# Mutating a helical minibinder against a MarR family regulator

A phenylalanine projects from a helix of the target, a MarR family DNA-binding transcriptional regulator from Bacteroidota, with hydrophobic and charged side chains around it. An 86-residue minibinder meets this surface with its first two helices. All structures and binding outcomes described here come from computational prediction, not from measurement.

Target sequence: MDIQQHIQEIRTFNRFYTDLIGLLDKHLLNSEYSLAEARILYEIFTAKQLSASDIIYRLSIDKGYLSRILKKFEKEDLIVRKPSEEDARVSMLSLTDAGLKVFFGLNEASEKQILALISPMSIEQLDELVKHMMAITGLLEKQSR

Starting binder sequence: GKREMARQAIREIEKVRDAMRIAHREIAEKNGSSLARALLGFIERNADLLESYVRDFPDLVPPSLKAFIPELRAAAIDVRRIARSN

Modelled complex:
Amino acid sequence: MDIQQHIQEIRTFNRFYTDLIGLLDKHLLNSEYSLAEARILYEIFTAKQLSASDIIYRLSIDKGYLSRILKKFEKEDLIVRKPSEEDARVSMLSLTDAGLKVFFGLNEASEKQILALISPMSIEQLDELVKHMMAITGLLEKQSR
Amino acid sequence: GKREMARQAIREIEKVRDAMRIAHREIAEKNGSSLARALLGFIERNADLLESYVRDFPDLVPPSLKAFIPELRAAAIDVRRIARSN
């Protein structure tokens, strides 16, 4: 098979998947949050101590873009900042009760979106779908380091 | 295949274990019924998922995570009671 054919197949998949993700992101906008914002809340939820620098590193996210998201979260009382015990110049992020409610709500909304997408599939089709998604992740993770 | 997917899912449950404990403690201390309702679904889904992996891939689930199942079920009972109170 010609490598130019592989490139075109991957571009076709990328266009399809970008449209799919945009549709999912549009549903989260009805809940007032993007997929990126949901991901940031997840990172803050799961970490014992997390700084803005940690988020930039983990997500390879633009510093200015993250700064705007964190300011929005602070304005909405979803997060608080506290000085690090190790270095008072570093701020550690944590979720407020309101932040936890938003995170759990977004998590549930995401699960419902996935369930709606897969609900017409048989168990065998679901197994096949997840198998291929894991294969894609495995191959591409080695490249993106 | 299915075994590697299970291993990754089990690791994700481990990542949220401490956070679920902290959230439960805060709800119990503050008696926050709205937050309790939000947490309840999260706890129940993780307990159900973990039980399914103990059933299907028992050797992949560490003993400490198996022991977390009854802790999650007890937490769900407590959180449900708080979610229904004023």
């Amino acid at each position: 098979m010609d490598i130019q054919q592989h490139i075109q197949e991957i571009r076709t998949f990328n266009r399809f998947y970008t449209d799919l993700i945009g549709l999912l992101d549009k549903h989260l906008l009805n809940s007032e949050y993007s997929l990126a914002e949901a991901r940031i809340l997840y990172e803050i939820f799961t970490a014992k101590q997390l700084s803005a620098s940690d988020i930039i590193y983990r997500l390879s996210i633009d510093k200015g873009y993250l700064s705007r998201i964190l300011k929005k979260f602070e304005k909405e009382d979803l997060i608080v900042r506290k000085p690090s015990e190790e270095d008072a110049r570093v701020s550690m992020l944590s979720l407020t009760d309101a932040g936890l409610k938003v995170f759990f709500g977004l998590n549930e909304a995401s699960e419902k979106q996935i369930l709606a997408l897969i609900s017409p599939m048989s168990i065998e089709q679901l197994d096949e779908l997840v198998k291929h998604m894991m294969a894609i992740t495995g191959l591409l993770e080695k490249q993106s380091r | 295949g299915k075994r590697e997917m299970a291993r990754q899912a089990i690791r994700e449950i481990e990542k949220v274990r401490d956070a679920m404990r902290i959230a439960h403690r805060e709800i119990a201390e503050k008696n926050g019924s709205s937050l309790a309702r939000a947490l309840l679904g999260f706890i129940e889904r993780n307990a159900d998922l973990l039980e399914s992996y103990v059933r299907d891939f028992p050797d992949l689930v560490p003993p400490s995570l198996k022991a977390f199942i009854p802790e999650l079920r007890a937490a769900a009972i407590d959180v449900r009671r708080i979610a229904r109170s004023n």

Each design makes one mutation in the incumbent, the best binder so far, and is compared with it.

## 1. Ala23Phe

Ala23, in the binder's first helix, only grazes target Phe104. Replacing it with phenylalanine is predicted to weaken binding greatly. No reliable bound arrangement emerges, probably because the ring needs more room than the interface offers. The starting design remains the incumbent.

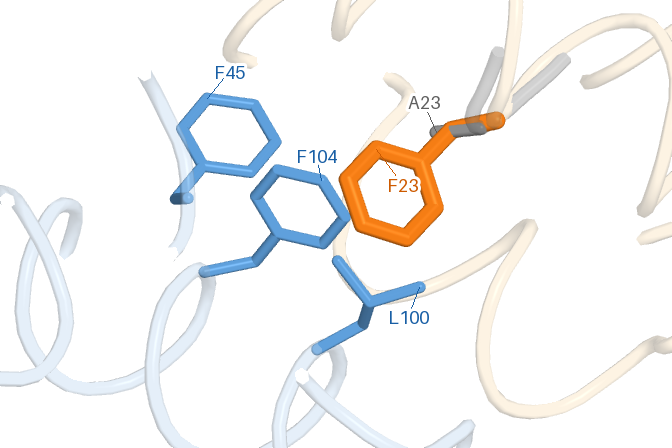
Ala23Phe overlaid on the incumbent's pose, with the old side chain gray, the new one orange, and target Phe45, Leu100 and Phe104 blue. Here and below, any dashes link polar atoms that lie close in one sampled model; the description keeps to bonds found in a majority of the models.

## 2. Met5Asp

Early in the first helix, binder Met5 rests against target Val130 and Met134. The aspartate variant is expected to be a far weaker binder and is set aside. Its placement on the target is uncertain. A short, charged side chain presumably covers this hydrophobic patch poorly.

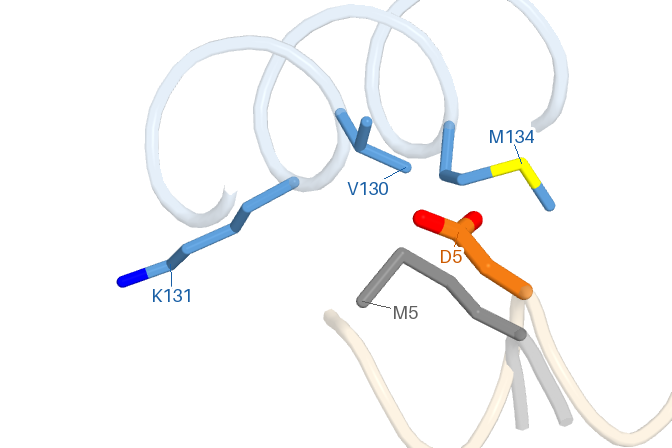
Met5Asp overlaid on the incumbent's pose, beside target Val130, Lys131 and Met134.

## 3. Leu39Lys

Leu39, in the binder's second helix, lies against target Phe104. Much weaker binding is predicted with lysine, so leucine stays. The modelled complex is no longer well defined, and the likely cost is burying a charge beside the aromatic ring.

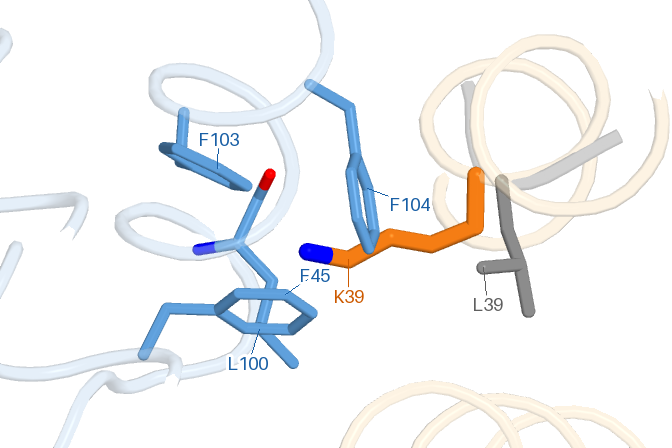
Leu39Lys overlaid on the incumbent's pose, among target Phe45, Leu100, Phe103 and Phe104.

## 4. Leu35Arg

One turn earlier, binder Leu35 nestles among target Asp97, Leu100, Lys101 and Phe104. Arginine is predicted to weaken binding and is not kept. Although it could in principle pair with Asp97, no dependable arrangement is found. A compact hydrophobic side chain seems to fit better.

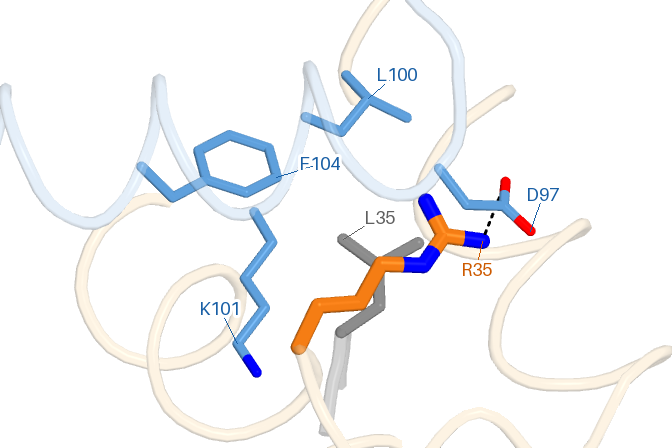
Leu35Arg with target Asp97, Leu100, Lys101 and Phe104.

## 5. Ser34Glu

Ser34, in the binder's second helix, forms a hydrogen bond with target Lys101. Glutamate leaves predicted binding about the same, and the incumbent stands. A salt bridge to Lys101 replaces the hydrogen bond, apparently an even trade.

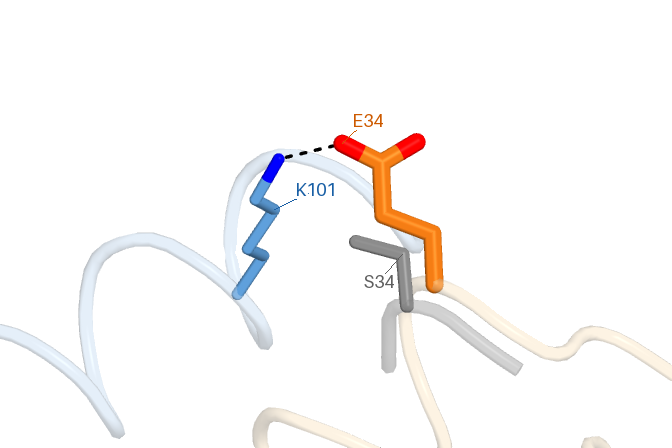
Ser34Glu beside target Lys101.

## 6. Met5Arg

This design puts arginine in place of binder Met5, which contacts target Val130 and Met134. It is expected to bind about as well as the incumbent, which stays. Arginine keeps both contacts. Its long hydrocarbon stem can probably stand in for methionine, as the short aspartate cannot.

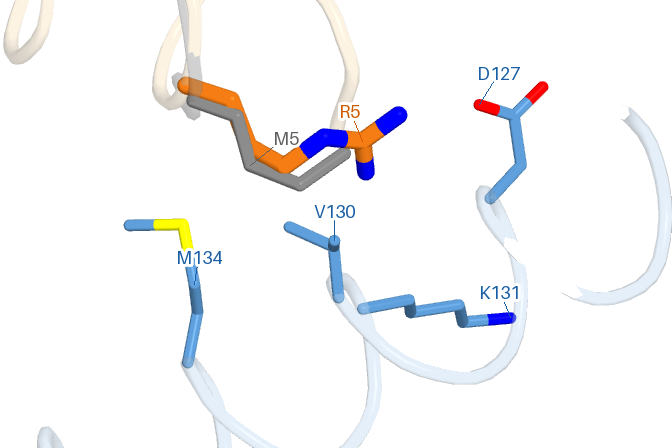
Met5Arg with target Asp127, Val130, Lys131 and Met134.

## 7. Ala23Leu

Leucine now replaces binder Ala23, at the edge of target Phe104. The mutation is predicted to weaken binding sharply, and alanine is retained. As with phenylalanine, the binder cannot be placed reliably. Aliphatic and aromatic replacements fare alike, which points to size as the problem.

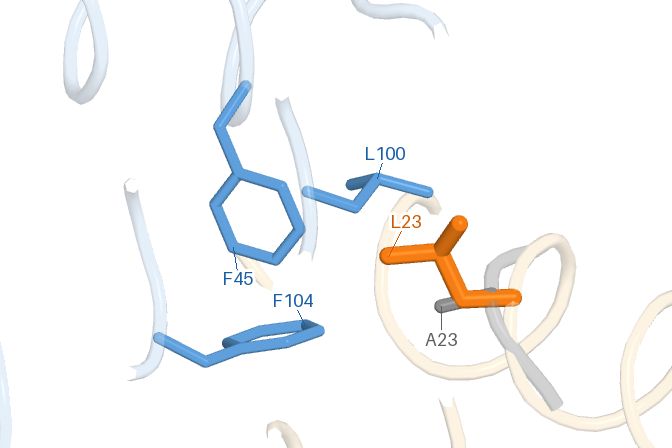
Ala23Leu overlaid on the incumbent's pose, near target Phe45, Leu100 and Phe104.

## 8. Ser34Gln

Binder Ser34, the hydrogen-bond partner of target Lys101, becomes glutamine. This variant is expected to be a weaker binder and is dropped. Its bound position is uncertain, so contacts offer no explanation. Perhaps a longer side chain carries a cost here that glutamate repays with its salt bridge and neutral glutamine does not.

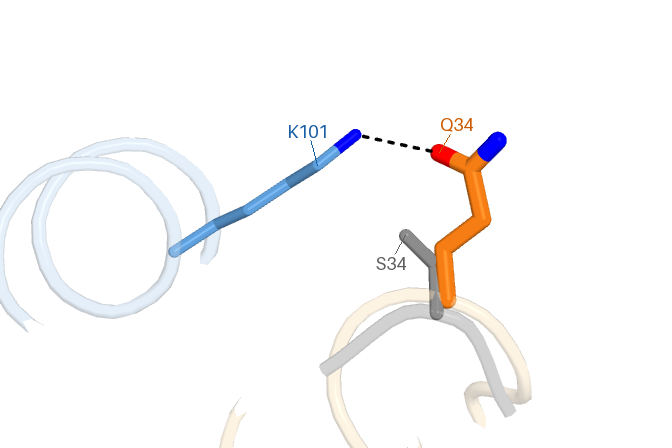
Ser34Gln beside target Lys101.

## 9. Glu26Arg

Glu26, in the binder's first helix, holds its negative charge close to that of target Asp97. Arginine here is predicted to strengthen binding, and this design becomes the incumbent. Arg26 forms a salt bridge with Asp97, donates a hydrogen bond to the backbone of target Leu95, and lies along target Leu100. The gain plausibly comes from turning repulsion into attraction while adding these neighboring contacts.

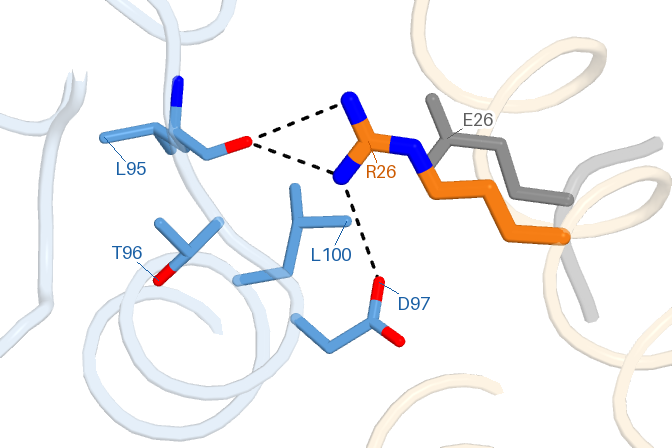
Glu26Arg with target Leu95, Thr96, Asp97 and Leu100.

## 10. Ala19Gly

In the first helix, the methyl group of binder Ala19 presses against target Phe45. The glycine variant is expected to be a stronger binder, so Gly19 is carried forward with Arg26. Glycine only brushes Phe45, and the salt bridge between binder Lys2 and target Asp127 disappears. These losses do not explain the gain, though removing the methyl group might let the helix settle closer.

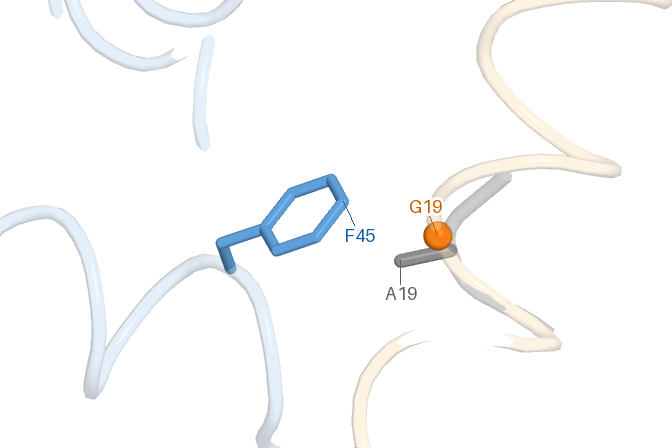
Ala19Gly beside target Phe45.

## 11. Arg26Phe

Binder Arg26, which engages target Leu95, Asp97 and Leu100, becomes phenylalanine. A large loss of binding strength is predicted, and arginine stays. No trustworthy complex emerges. The ring can supply neither the salt bridge nor the hydrogen bond, and its rigid bulk may also fit poorly.

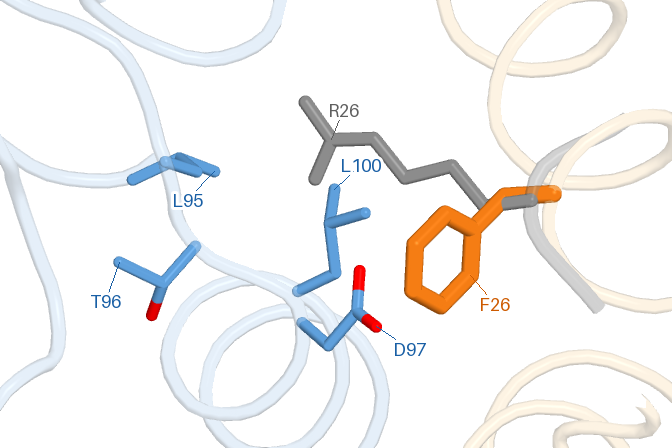
Arg26Phe overlaid on the incumbent's pose, with target Leu95, Thr96, Asp97 and Leu100.

## 12. Arg26Lys

Lysine is next to replace binder Arg26 against target Leu95, Asp97 and Leu100. This mutation is predicted to weaken binding and is not adopted. Lysine preserves the Asp97 salt bridge and the Leu100 contact, and binder Lys2 pairs with target Asp127 again, but the hydrogen bond to the Leu95 backbone is gone. Arginine's branched guanidinium group therefore seems to contribute more than charge alone.

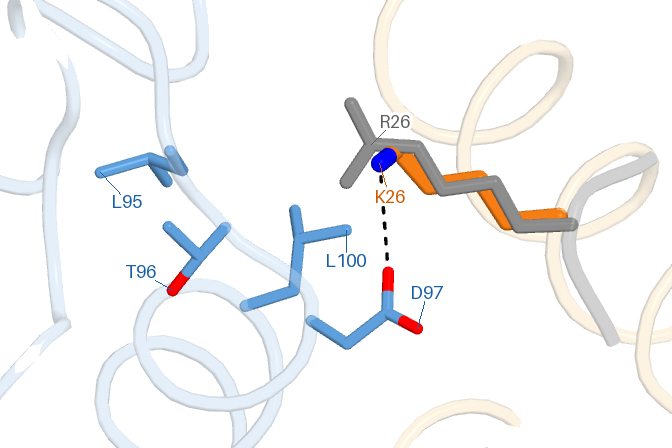
Arg26Lys with target Leu95, Thr96, Asp97 and Leu100.

## 13. Leu39Ala

Binder Leu39, in contact with target Phe104, is shortened to alanine. The result is expected to be a stronger binder and takes over as the incumbent, keeping Gly19 and Arg26. Alanine still reaches Phe104. Taken with the lysine variant, this suggests that a small nonpolar group meets the ring without crowding it or burying a charge.

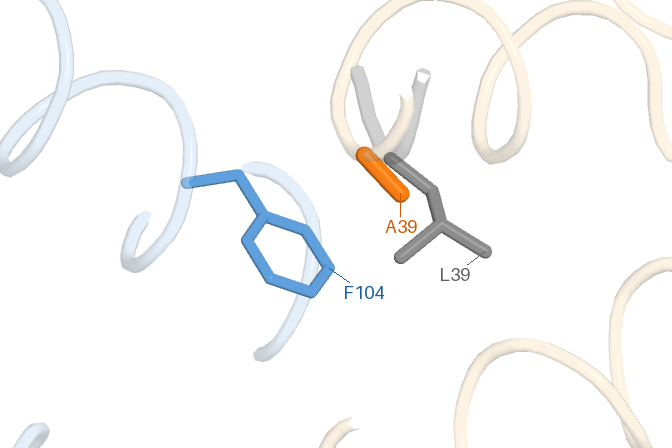
Leu39Ala beside target Phe104.

## 14. Gly32Asp

Gly32 sits in the loop between the binder's first two helices and has no lasting contact with the target. With aspartate, predicted binding is essentially unchanged, so glycine remains. The new carboxylate lies near target Asp97, but water around the loop may soften the repulsion.

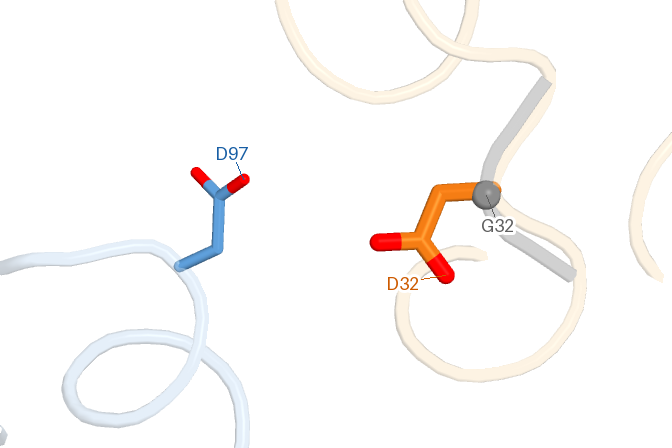
Gly32Asp near target Asp97.

## 15. Glu12Asp

Glu12, in the binder's first helix, makes a hydrogen bond to target Tyr42. Aspartate is predicted neither to strengthen nor to weaken binding appreciably, and the incumbent holds. The shorter side chain loses the bond and scarcely reaches Tyr42, suggesting that this interaction contributes little.

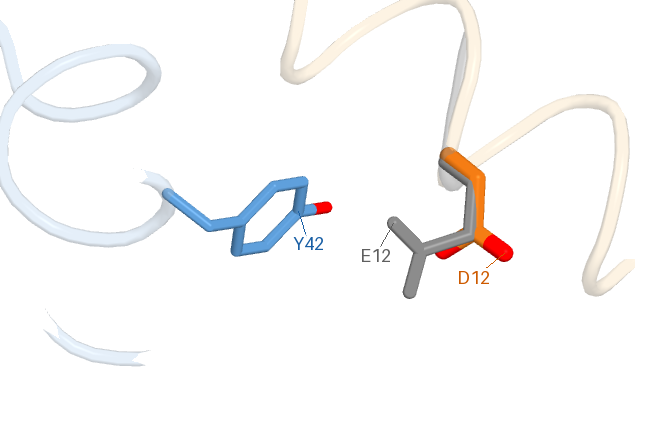
Glu12Asp beside target Tyr42.

## 16. Phe42Ser

From the second helix, binder Phe42 fits against target Phe45, Phe103, Phe104 and Asn107. Serine is expected to give a weaker binder, so phenylalanine is kept. Ser42 still touches Phe104 and hydrogen-bonds to Asn107, but no longer reaches Phe45 or Phe103. Elsewhere, binder Ala38 loses contact with Phe104, while binder Arg45 gains a salt bridge to target Glu108. The new polar interactions apparently cannot make up for the lost aromatic packing.

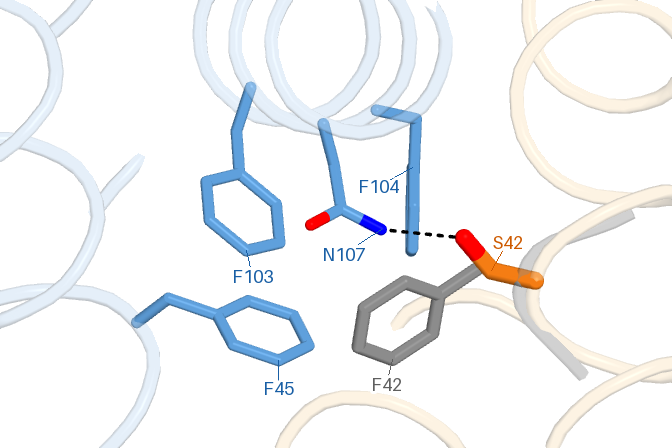
Phe42Ser with target Phe45, Phe103, Phe104 and Asn107.

## The final design

The best overall is design 13, which combines Ala19Gly, Glu26Arg and Leu39Ala. It is expected to be a far stronger binder than the starting design, and its interface is modelled with confidence.

Final binder sequence: GKREMARQAIREIEKVRDGMRIAHRRIAEKNGSSLARAALGFIERNADLLESYVRDFPDLVPPSLKAFIPELRAAAIDVRRIARSN

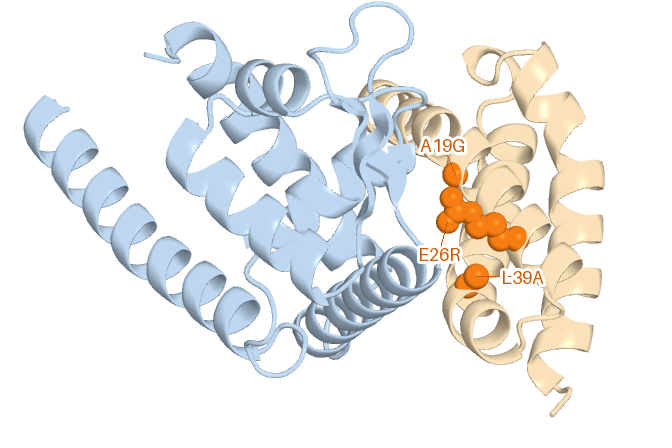
The whole final complex, with the target pale blue, the binder pale orange, and side chains that differ from the start as orange spheres.

## What this target wants from a binder

The predictions favor a close, nonpolar fit around target Phe45 and Phe104. Binder Leu35 and Phe42 supply the hydrophobic bulk, while their neighbors do best small: glycine at 19 and alanine at 23 and 39. They disfavor large side chains at 23, long positive ones at 35 and 39, and serine in place of the ring at 42.

Beside this core, the predictions favor arginine at binder position 26, where it engages target Asp97, Leu100 and the Leu95 backbone together. Lysine, glutamate and especially phenylalanine serve less well. Binder position 5 appears to need a long side chain, such as methionine or arginine, over target Val130 and Met134, and aspartate is best avoided there.

Elsewhere on the binder the predictions allow more freedom. Position 34 accepts serine or glutamate opposite target Lys101, though glutamine is disfavored, and positions 12 and 32 both tolerate aspartate.